# Tuning a minibinder against alpha-galactosidase

The target is alpha-galactosidase from Ecdysozoa, possibly a single domain of it.

Target sequence: MAKDGYKDVGYEYIHIDDCWMSMQRDRAGRLTANATRFPHGIKWLADYVHNLGLKFAIYEDYGTKTCGGYPGSLGHLQTDANTFAQWDVDYLKLDGCYAEESEMPKGYPEMERDLNATGRPIVYACSWPAYLISEQDKSIMEINFINY

Starting binder: QTIYIYDDDGELTKLYSQPEDEGDTAEVDYFYDDDGNYHIRIVFYDANDDEFLELESVLRRPN

Here is the predicted structure of the unmutated complex.
């Protein structure tokens, strides 16, 4: 049986999902982690995950709040992209709770540009295109939905 | 230091590490569940051996 492939296929991401952050941003408007669950912060965790040979994935939401009620990225897209790059994040899942669907065609591409502007290669996954199924726009942002 | 545990086939199954000088430890397990899905589980303990974070990645079996 040639099952060596699990390691060779590269299951490569440790994901932290919704509810990782604190309810308050810092004085510079940056996201911060729940200090009880992440006493060493996110950069430290990303470094640990990288030393295991894995990649690190984080969650945020385009809207005013995450689906779990934590701070969303609306009004903070560039700040949050810079924060994720500084933490050496490899993958961002951007959800769409508490957001106007009519604004997603502007906001989701802006996050892509902000992530690209950091210079760090960050995989960008979003759930935006449900109302755009007939449009080619969903192929731009759906790289990781196929893993559902 | 880091301790690596391998099975009889030479596959890594467990890792113990001390990622900080402050006495934190980490335990990493590499295993298959009963359905054949591959897991990597990381548990962090503080200096009092209390768990403060558990993370897991799961690879579903390919069809």
């Amino acid at each position: 049986m040639a099952k060596d492939g699990y390691k060779d296929v590269g299951y490569e991401y440790i994901h932290i999902d919704d509810c990782w952050m604190s309810m308050q941003r810092d004085r510079a408007g940056r996201l911060t982690a729940n200090a009880t669950r992440f006493p060493h912060g996110i950069k430290w965790l990303a470094d640990y995950v990288h030393n295991l040979g894995l990649k690190f994935a984080i969650y945020e939401d385009y809207g005013t709040k995450t689906c779990g009620g934590y701070p969303g990225s609306l009004g903070h897209l560039q700040t949050d992209a810079n924060t994720f790059a500084q933490w050496d994040v490899d993958y961002l899942k951007l959800d769409g709770c508490y957001a106007e669907e009519s604004e997603m065609p502007k906001g989701y591409p802006e996050m892509e540009r902000d992530l690209n502007a950091t210079g760090r290669p960050i995989v960008y996954a979003c759930s935006w295109p449900a109302y755009l199924i007939s449009e080619q726009d969903k192929s731009i942002m759906e790289i990781n939905f196929i893993n559902y | 230091q880091t301790i690596y545990i391998y099975d009889d086939d030479g596959e890594l199954t467990k890792l113990y590490s001390q990622p900080e000088d402050e006495g934190d430890t980490a335990e990493v397990d590499y295993f298959y569940d009963d359905d054949g899905n591959y897991h990597i589980r990381i548990v962090f303990y503080d200096a009092n051996d209390d768990e403060f974070l558990e993370l897991e990645s799961v690879l579903r079996r390919p069809n």

Every structure and binding effect here is computed rather than measured.

## 1. Phe44Leu + Leu59Ile

Is binding increased, decreased or unchanged by Phe44Leu + Leu59Ile in the binder?

Prediction: Greatly decreased.

In the starting design, our first reference, binder Phe44 rests against target Trp44, Leu45 and Tyr48, and Leu59 against target Tyr6. The variant cannot be placed reliably on the target. Leucine may be too small to replace the ring, though either change could be responsible.

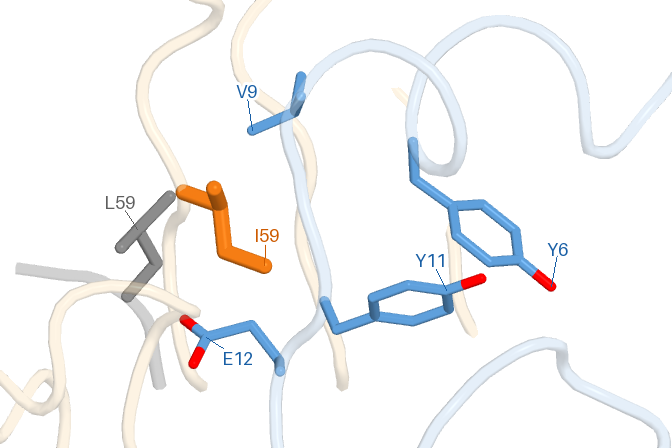
Leu59Ile, with the old side chain gray, the new one orange, and target Tyr6, Val9, Tyr11 and Glu12 blue. Throughout, dashed lines are the polar contacts of just the one model drawn; a bond that most other predictions lack is treated as absent in the text.

## 2. Leu12Val + Phe44Tyr

Could Leu12Val + Phe44Tyr cost the binder some of its grip?

Prediction: Yes, the grip loosens sharply.

Again, no dependable pose emerges. Binder Leu12 has no stable contact to lose, so suspicion falls on Phe44Tyr, which may push a polar hydroxyl into a hydrophobic patch.

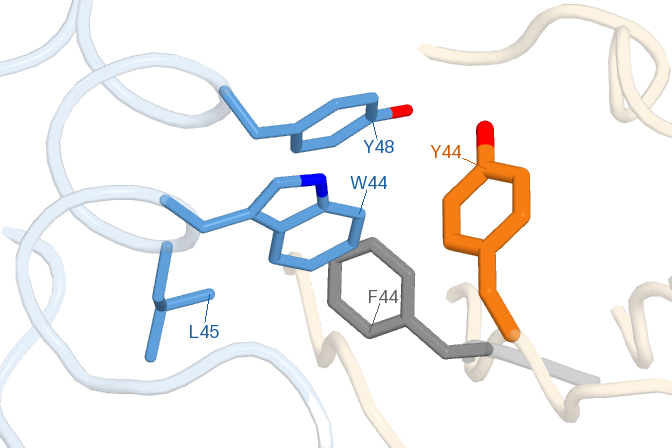
Phe44Tyr overlaid on the reference pose, with target Trp44, Leu45 and Tyr48.

## 3. Ser17Asp + Glu20Asp

If we make Ser17Asp + Glu20Asp, do we lose affinity?

Prediction: No, we gain it.

Binder Asp17 keeps serine's hydrogen bond to target Tyr48, and its carboxylate may be a better acceptor. In the nearby loop, the shorter Asp20 leaves target Trp44 and hydrogen-bonds to target His40. Binder Arg60 also gains a bond to target His15. Both changes enter the reference.

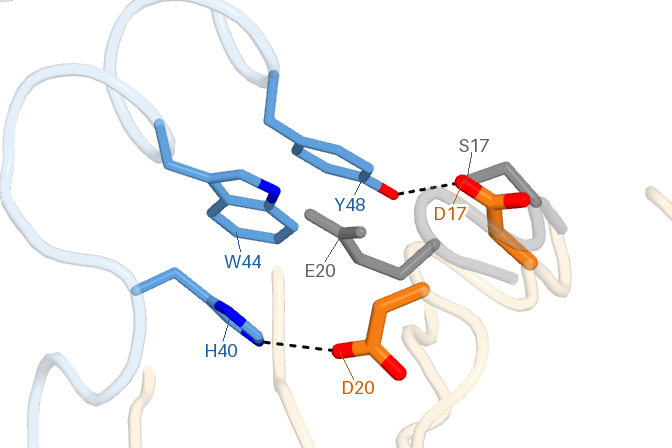
Ser17Asp and Glu20Asp with target His40, Trp44 and Tyr48.

## 4. Pro19Ile + Arg60Glu

Does Pro19Ile + Arg60Glu increase binding, decrease it or leave it unchanged?

Prediction: Binding increases.

Binder Ile19 keeps proline's contacts with target Trp44 and Tyr48 and adds target His40. The pose shifts, and Glu60 gives up arginine's contacts with target Tyr11, Tyr13, His15 and Tyr91. Broader hydrophobic packing in the loop plausibly outweighs that loss. This variant becomes the reference.

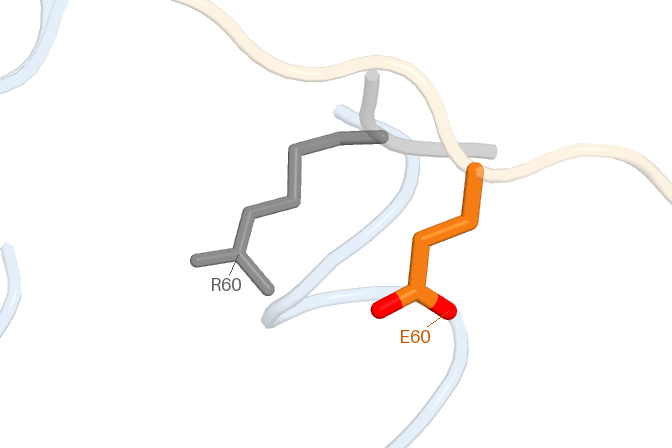
Arg60Glu, with the old binder overlaid on the new pose and no target residue near enough to draw.

## 5. Phe52Tyr + Leu59His + Arg61Lys

Could Phe52Tyr + Leu59His + Arg61Lys loosen the binder's hold?

Prediction: No, the hold stays about as before.

Either ring at binder position 52 lies against target Arg37 and Pro39. His59 still meets target Glu12 but loses target Tyr6 and Val9, while position 61 makes no lasting contact. The reference stands.

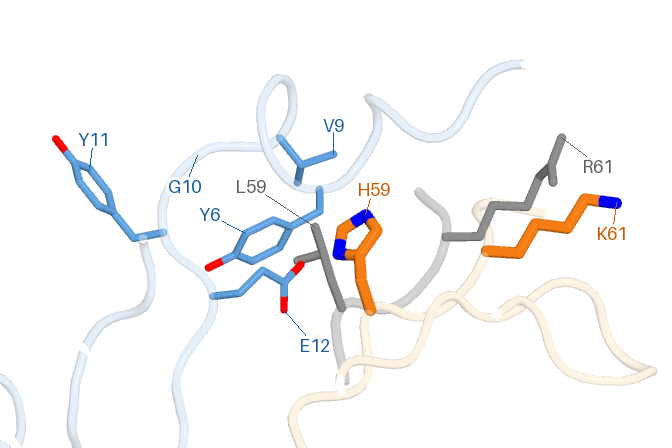
Leu59His and Arg61Lys with target Tyr6 and Val9 through Glu12.

## 6. Glu11Arg + Phe52Tyr + Leu59His

Do we lose affinity with Glu11Arg + Phe52Tyr + Leu59His?

Prediction: No, affinity rises.

Two of these changes appear in the previous variant, which points to Glu11Arg. Binder Glu11 sits near the similarly negative target Asp4, so arginine probably relieves repulsion, even without a stable contact of its own.

Binder Tyr52 keeps the same partners as the pose shifts. His59 now lies against target Gly10 and Tyr11, and both it and Ser57 hydrogen-bond to target Glu12. Binder Val58 and Glu60 pair backbone to backbone with target Tyr13 and Tyr11, while packing on target Tyr6 disappears. All three changes are carried forward.

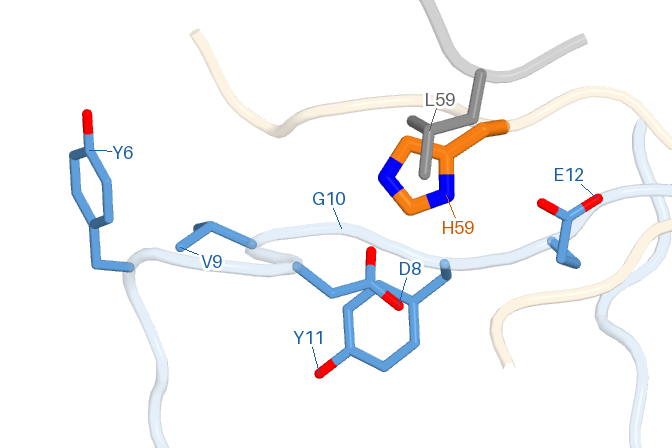
Leu59His with target Tyr6 and Asp8 through Glu12.

## 7. Asp49Gly + Arg61Lys

Is binding stronger, weaker or unchanged after Asp49Gly + Arg61Lys?

Prediction: Essentially unchanged.

Binder loop position 49 has no stable target contact either way. Lys61 settles against target Val9 and Gly10, which arginine only grazes, but brings no evident benefit. Neither change is kept.

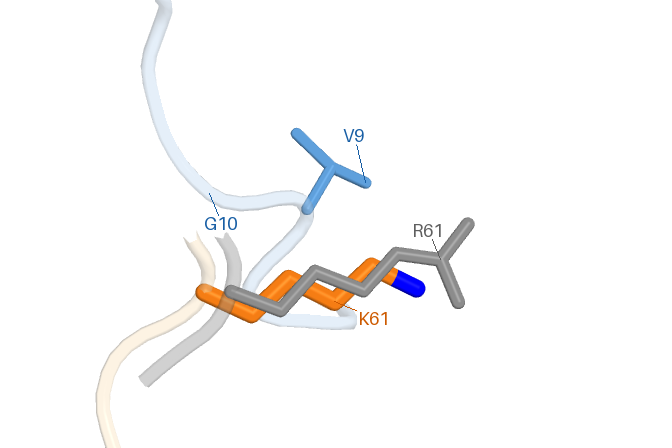
Arg61Lys with target Val9 and Gly10.

## 8. Tyr52Asn + Val58Thr + His59Gln

Could Tyr52Asn + Val58Thr + His59Gln cost the binder some grip?

Prediction: Yes, the grip loosens.

The small Asn52 only brushes target Arg37 and Pro39, and Gln59 loses target Tyr11 and the bond to target Glu12. Thr58 keeps its backbone pairing and adds a hydrogen bond to target His15, apparently too little to compensate.

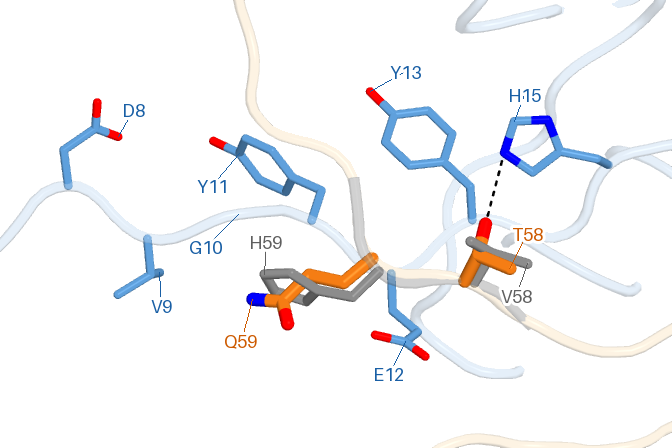
Val58Thr and His59Gln with target Asp8 through Tyr13, and His15.

## 9. Asp17Asn + Phe44Tyr + Ser57Gly

If we make Asp17Asn + Phe44Tyr + Ser57Gly, does affinity drop?

Prediction: Yes, it falls steeply.

With no trustworthy pose, the new contacts are unknown. Phe44Tyr is a suspect for the second time, but the variant also removes the charge beside target Tyr48 and the hydroxyl that bonds to target Glu12.

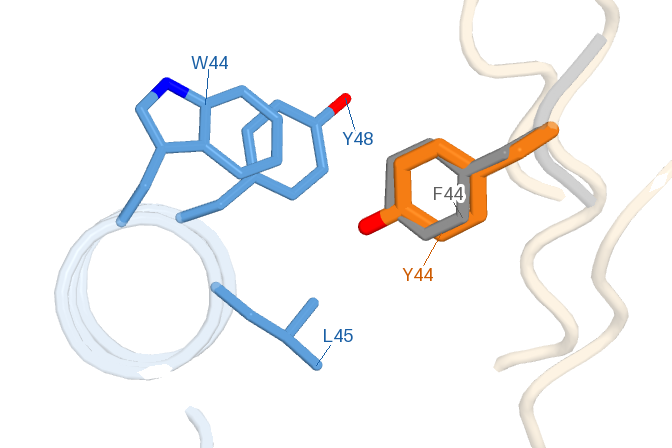
Phe44Tyr superimposed on the reference pose beside target Trp44, Leu45 and Tyr48.

## 10. Asp46Asn + Asp49Gly + Arg61Lys

Does Asp46Asn + Asp49Gly + Arg61Lys raise binding, lower it or leave it alone?

Prediction: Binding is about the same.

Neither binder loop position 46 nor 49 engages the target steadily, which may be why their charges seem dispensable. Lys61 touches target Val9, again to no clear advantage. We keep the reference.

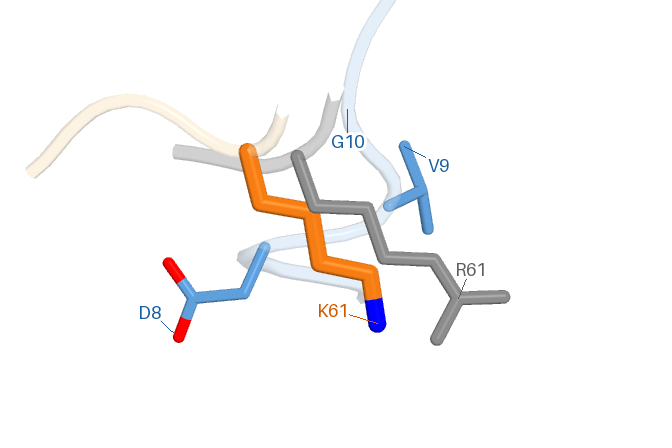
Arg61Lys with target Asp8, Val9 and Gly10.

## 11. Ile19Lys + Glu60Ala

Might Ile19Lys + Glu60Ala weaken the binder's hold?

Prediction: Yes, the hold weakens.

Lys19 still reaches target Trp44 and Tyr48 but misses target His40. Ala60 keeps the backbone bond to target Tyr11 and packing on target Tyr13, yet loses target His15 and Tyr91. Either loss could explain the result.

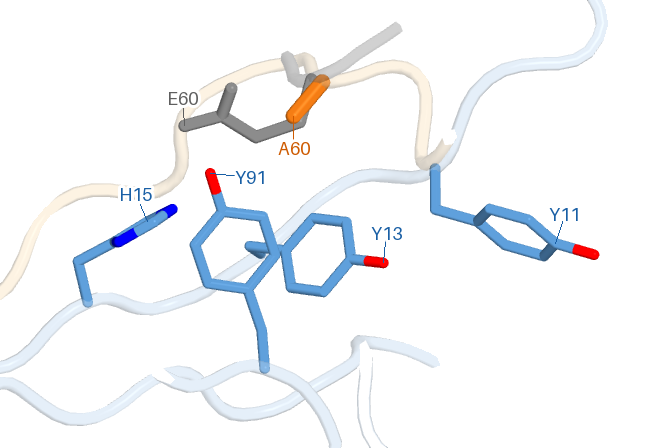
Glu60Ala with target Tyr11, Tyr13, His15 and Tyr91.

## 12. Tyr52Trp + Ser57Gly

Do we give up affinity with Tyr52Trp + Ser57Gly?

Prediction: Yes, a great deal.

The bulkier Trp52 trades target Arg37 for target His40, which binder Asp24 no longer touches. Binder positions 57 and 59 both lose their hydrogen bonds to target Glu12. Glycine may also make the loop before the pairing strand too flexible.

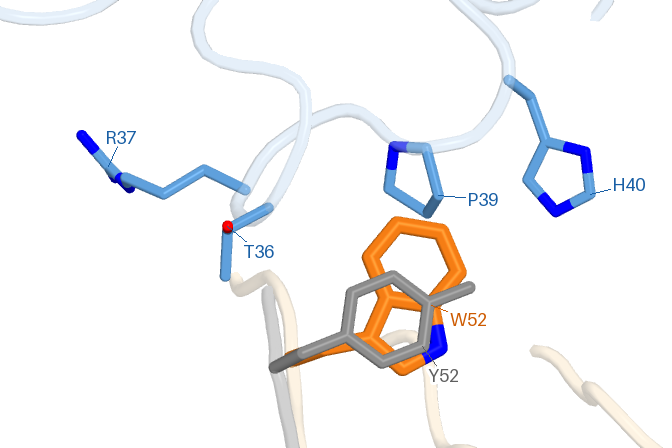
Tyr52Trp with target Thr36, Arg37, Pro39 and His40.

## 13. Asp24Glu + Ser57Asp

Is binding increased, decreased or unchanged by Asp24Glu + Ser57Asp?

Prediction: Decreased.

Asp57 puts a negative charge beside target Glu12, likely turning a hydrogen bond into repulsion. Glu24 gains a bond to target His40, but binder Asp20 loses its own, so that may be merely an exchange.

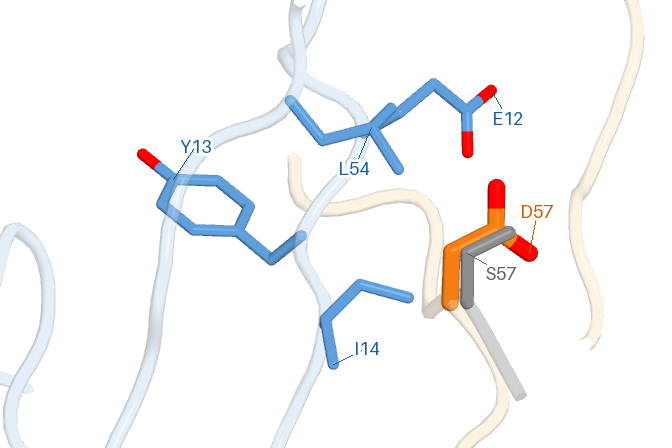
Ser57Asp with target Glu12, Tyr13, Ile14 and Leu54.

## 14. His59Leu + Glu60Arg

Could His59Leu + Glu60Arg cost the binder some grip?

Prediction: Yes, the grip slackens.

Leu59 touches target Glu12, but its side chain cannot hydrogen-bond. The pose shifts, Arg60 has no stable contact, and the backbone bonds to target Tyr11 and Tyr13 vanish. Histidine may help keep this binder strand aligned.

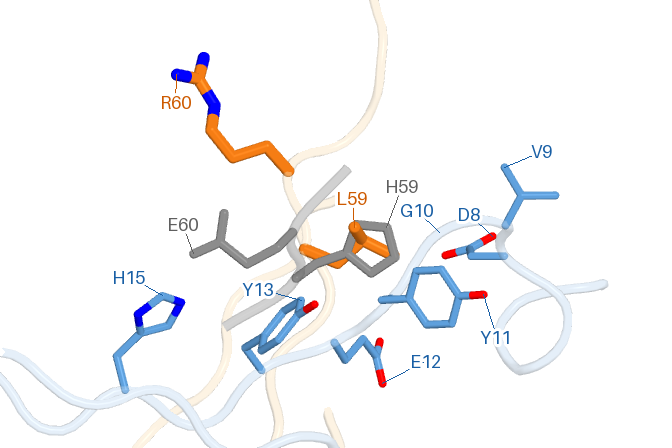
His59Leu and Glu60Arg with target Asp8 through Tyr13, and His15.

## 15. Leu15Met + Ile19Met + Tyr30His

If we make Leu15Met + Ile19Met + Tyr30His, do we lose affinity?

Prediction: Yes, affinity falls.

Met15 gains packing against target Leu52, while His30 loses a glancing contact there. Met19, like lysine earlier, misses target His40, and binder Asp20 loses its bond to that residue. Isoleucine's branched shape may fit better, though no variant isolates it.

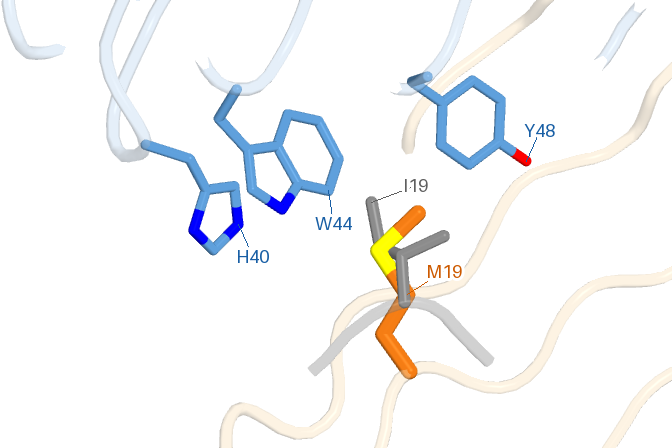
Ile19Met with target His40, Trp44 and Tyr48.

## 16. Asp20Pro + Leu53Tyr

Does binding go up, go down or stay level with Asp20Pro + Leu53Tyr?

Prediction: It goes down.

Tyr53 extends beyond target Phe38 to target Ile16 and Arg37. However, Pro20 loses the hydrogen bond to target His40, and binder Ile19 and Asp24 both lose packing, suggesting that proline distorts their loop.

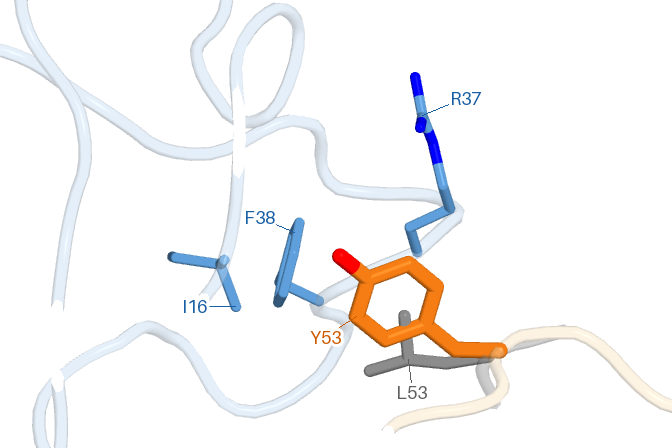
Leu53Tyr with target Ile16, Arg37 and Phe38.

## 17. Asp35Glu + Glu60Arg

Could Asp35Glu + Glu60Arg loosen the grip?

Prediction: No, it stays much as before.

Binder position 35 has no lasting target contact. Arg60 loses packing on target His15 and Tyr91 but keeps the hydrogen bonds to target Tyr11 and His15. Either charge seems acceptable here, making His59Leu the likelier problem in variant 14. The reference stands.

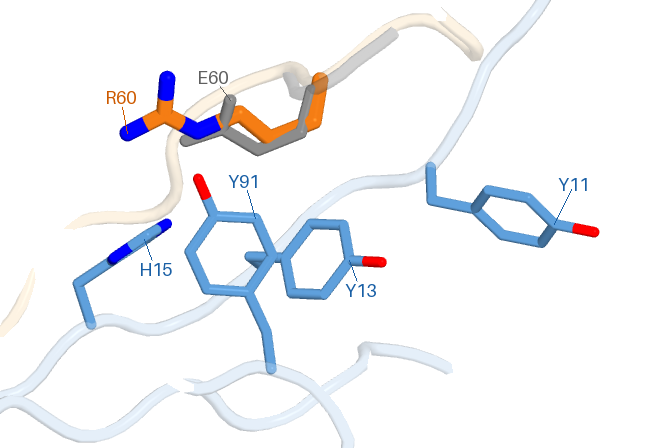
Glu60Arg with target Tyr11, Tyr13, His15 and Tyr91.

## What this target wants from a binder

The best design is variant 6, predicted to bind far better than the start. It carries Glu11Arg + Ser17Asp + Pro19Ile + Glu20Asp + Phe52Tyr + Leu59His + Arg60Glu.

Final binder: QTIYIYDDDGRLTKLYDQIDDEGDTAEVDYFYDDDGNYHIRIVFYDANDDEYLELESVHERPN

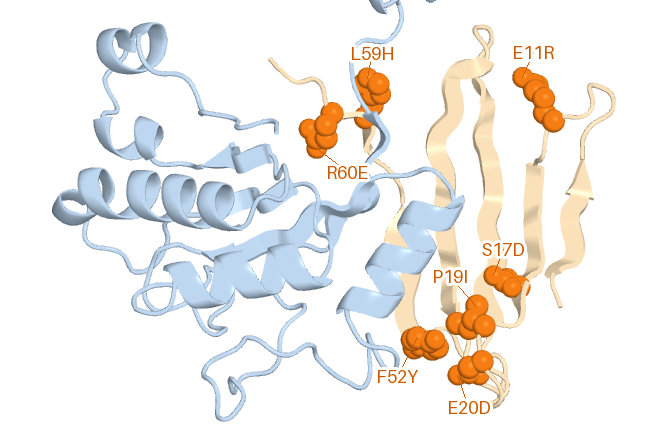
The final complex, with the target pale blue, the binder pale orange and the changed side chains as orange spheres.

The predictions favor a hydrophobic center, with binder Phe44 against target Trp44, Leu45 and Tyr48, supported by binder Ile40, Ile42, Leu53 and Leu55. Around it, they favor a branched Ile19, aspartates at 17 and 20 to bond with target Tyr48 and His40, and phenylalanine or tyrosine at 52 over target Arg37 and Pro39.

Along the target's Tyr11 to His15 strand, they favor backbone pairing through binder positions 58 and 60, hydrogen bonds from binder Ser57 and His59 to target Glu12, and a long polar side chain at 60.

Because the changes come in groups, the warnings are inferences. On the binder, avoid replacing Phe44 with leucine or tyrosine, putting asparagine or tryptophan at 52, glycine at 57 or proline at 20, and placing negative charge next to target Asp4 or Glu12.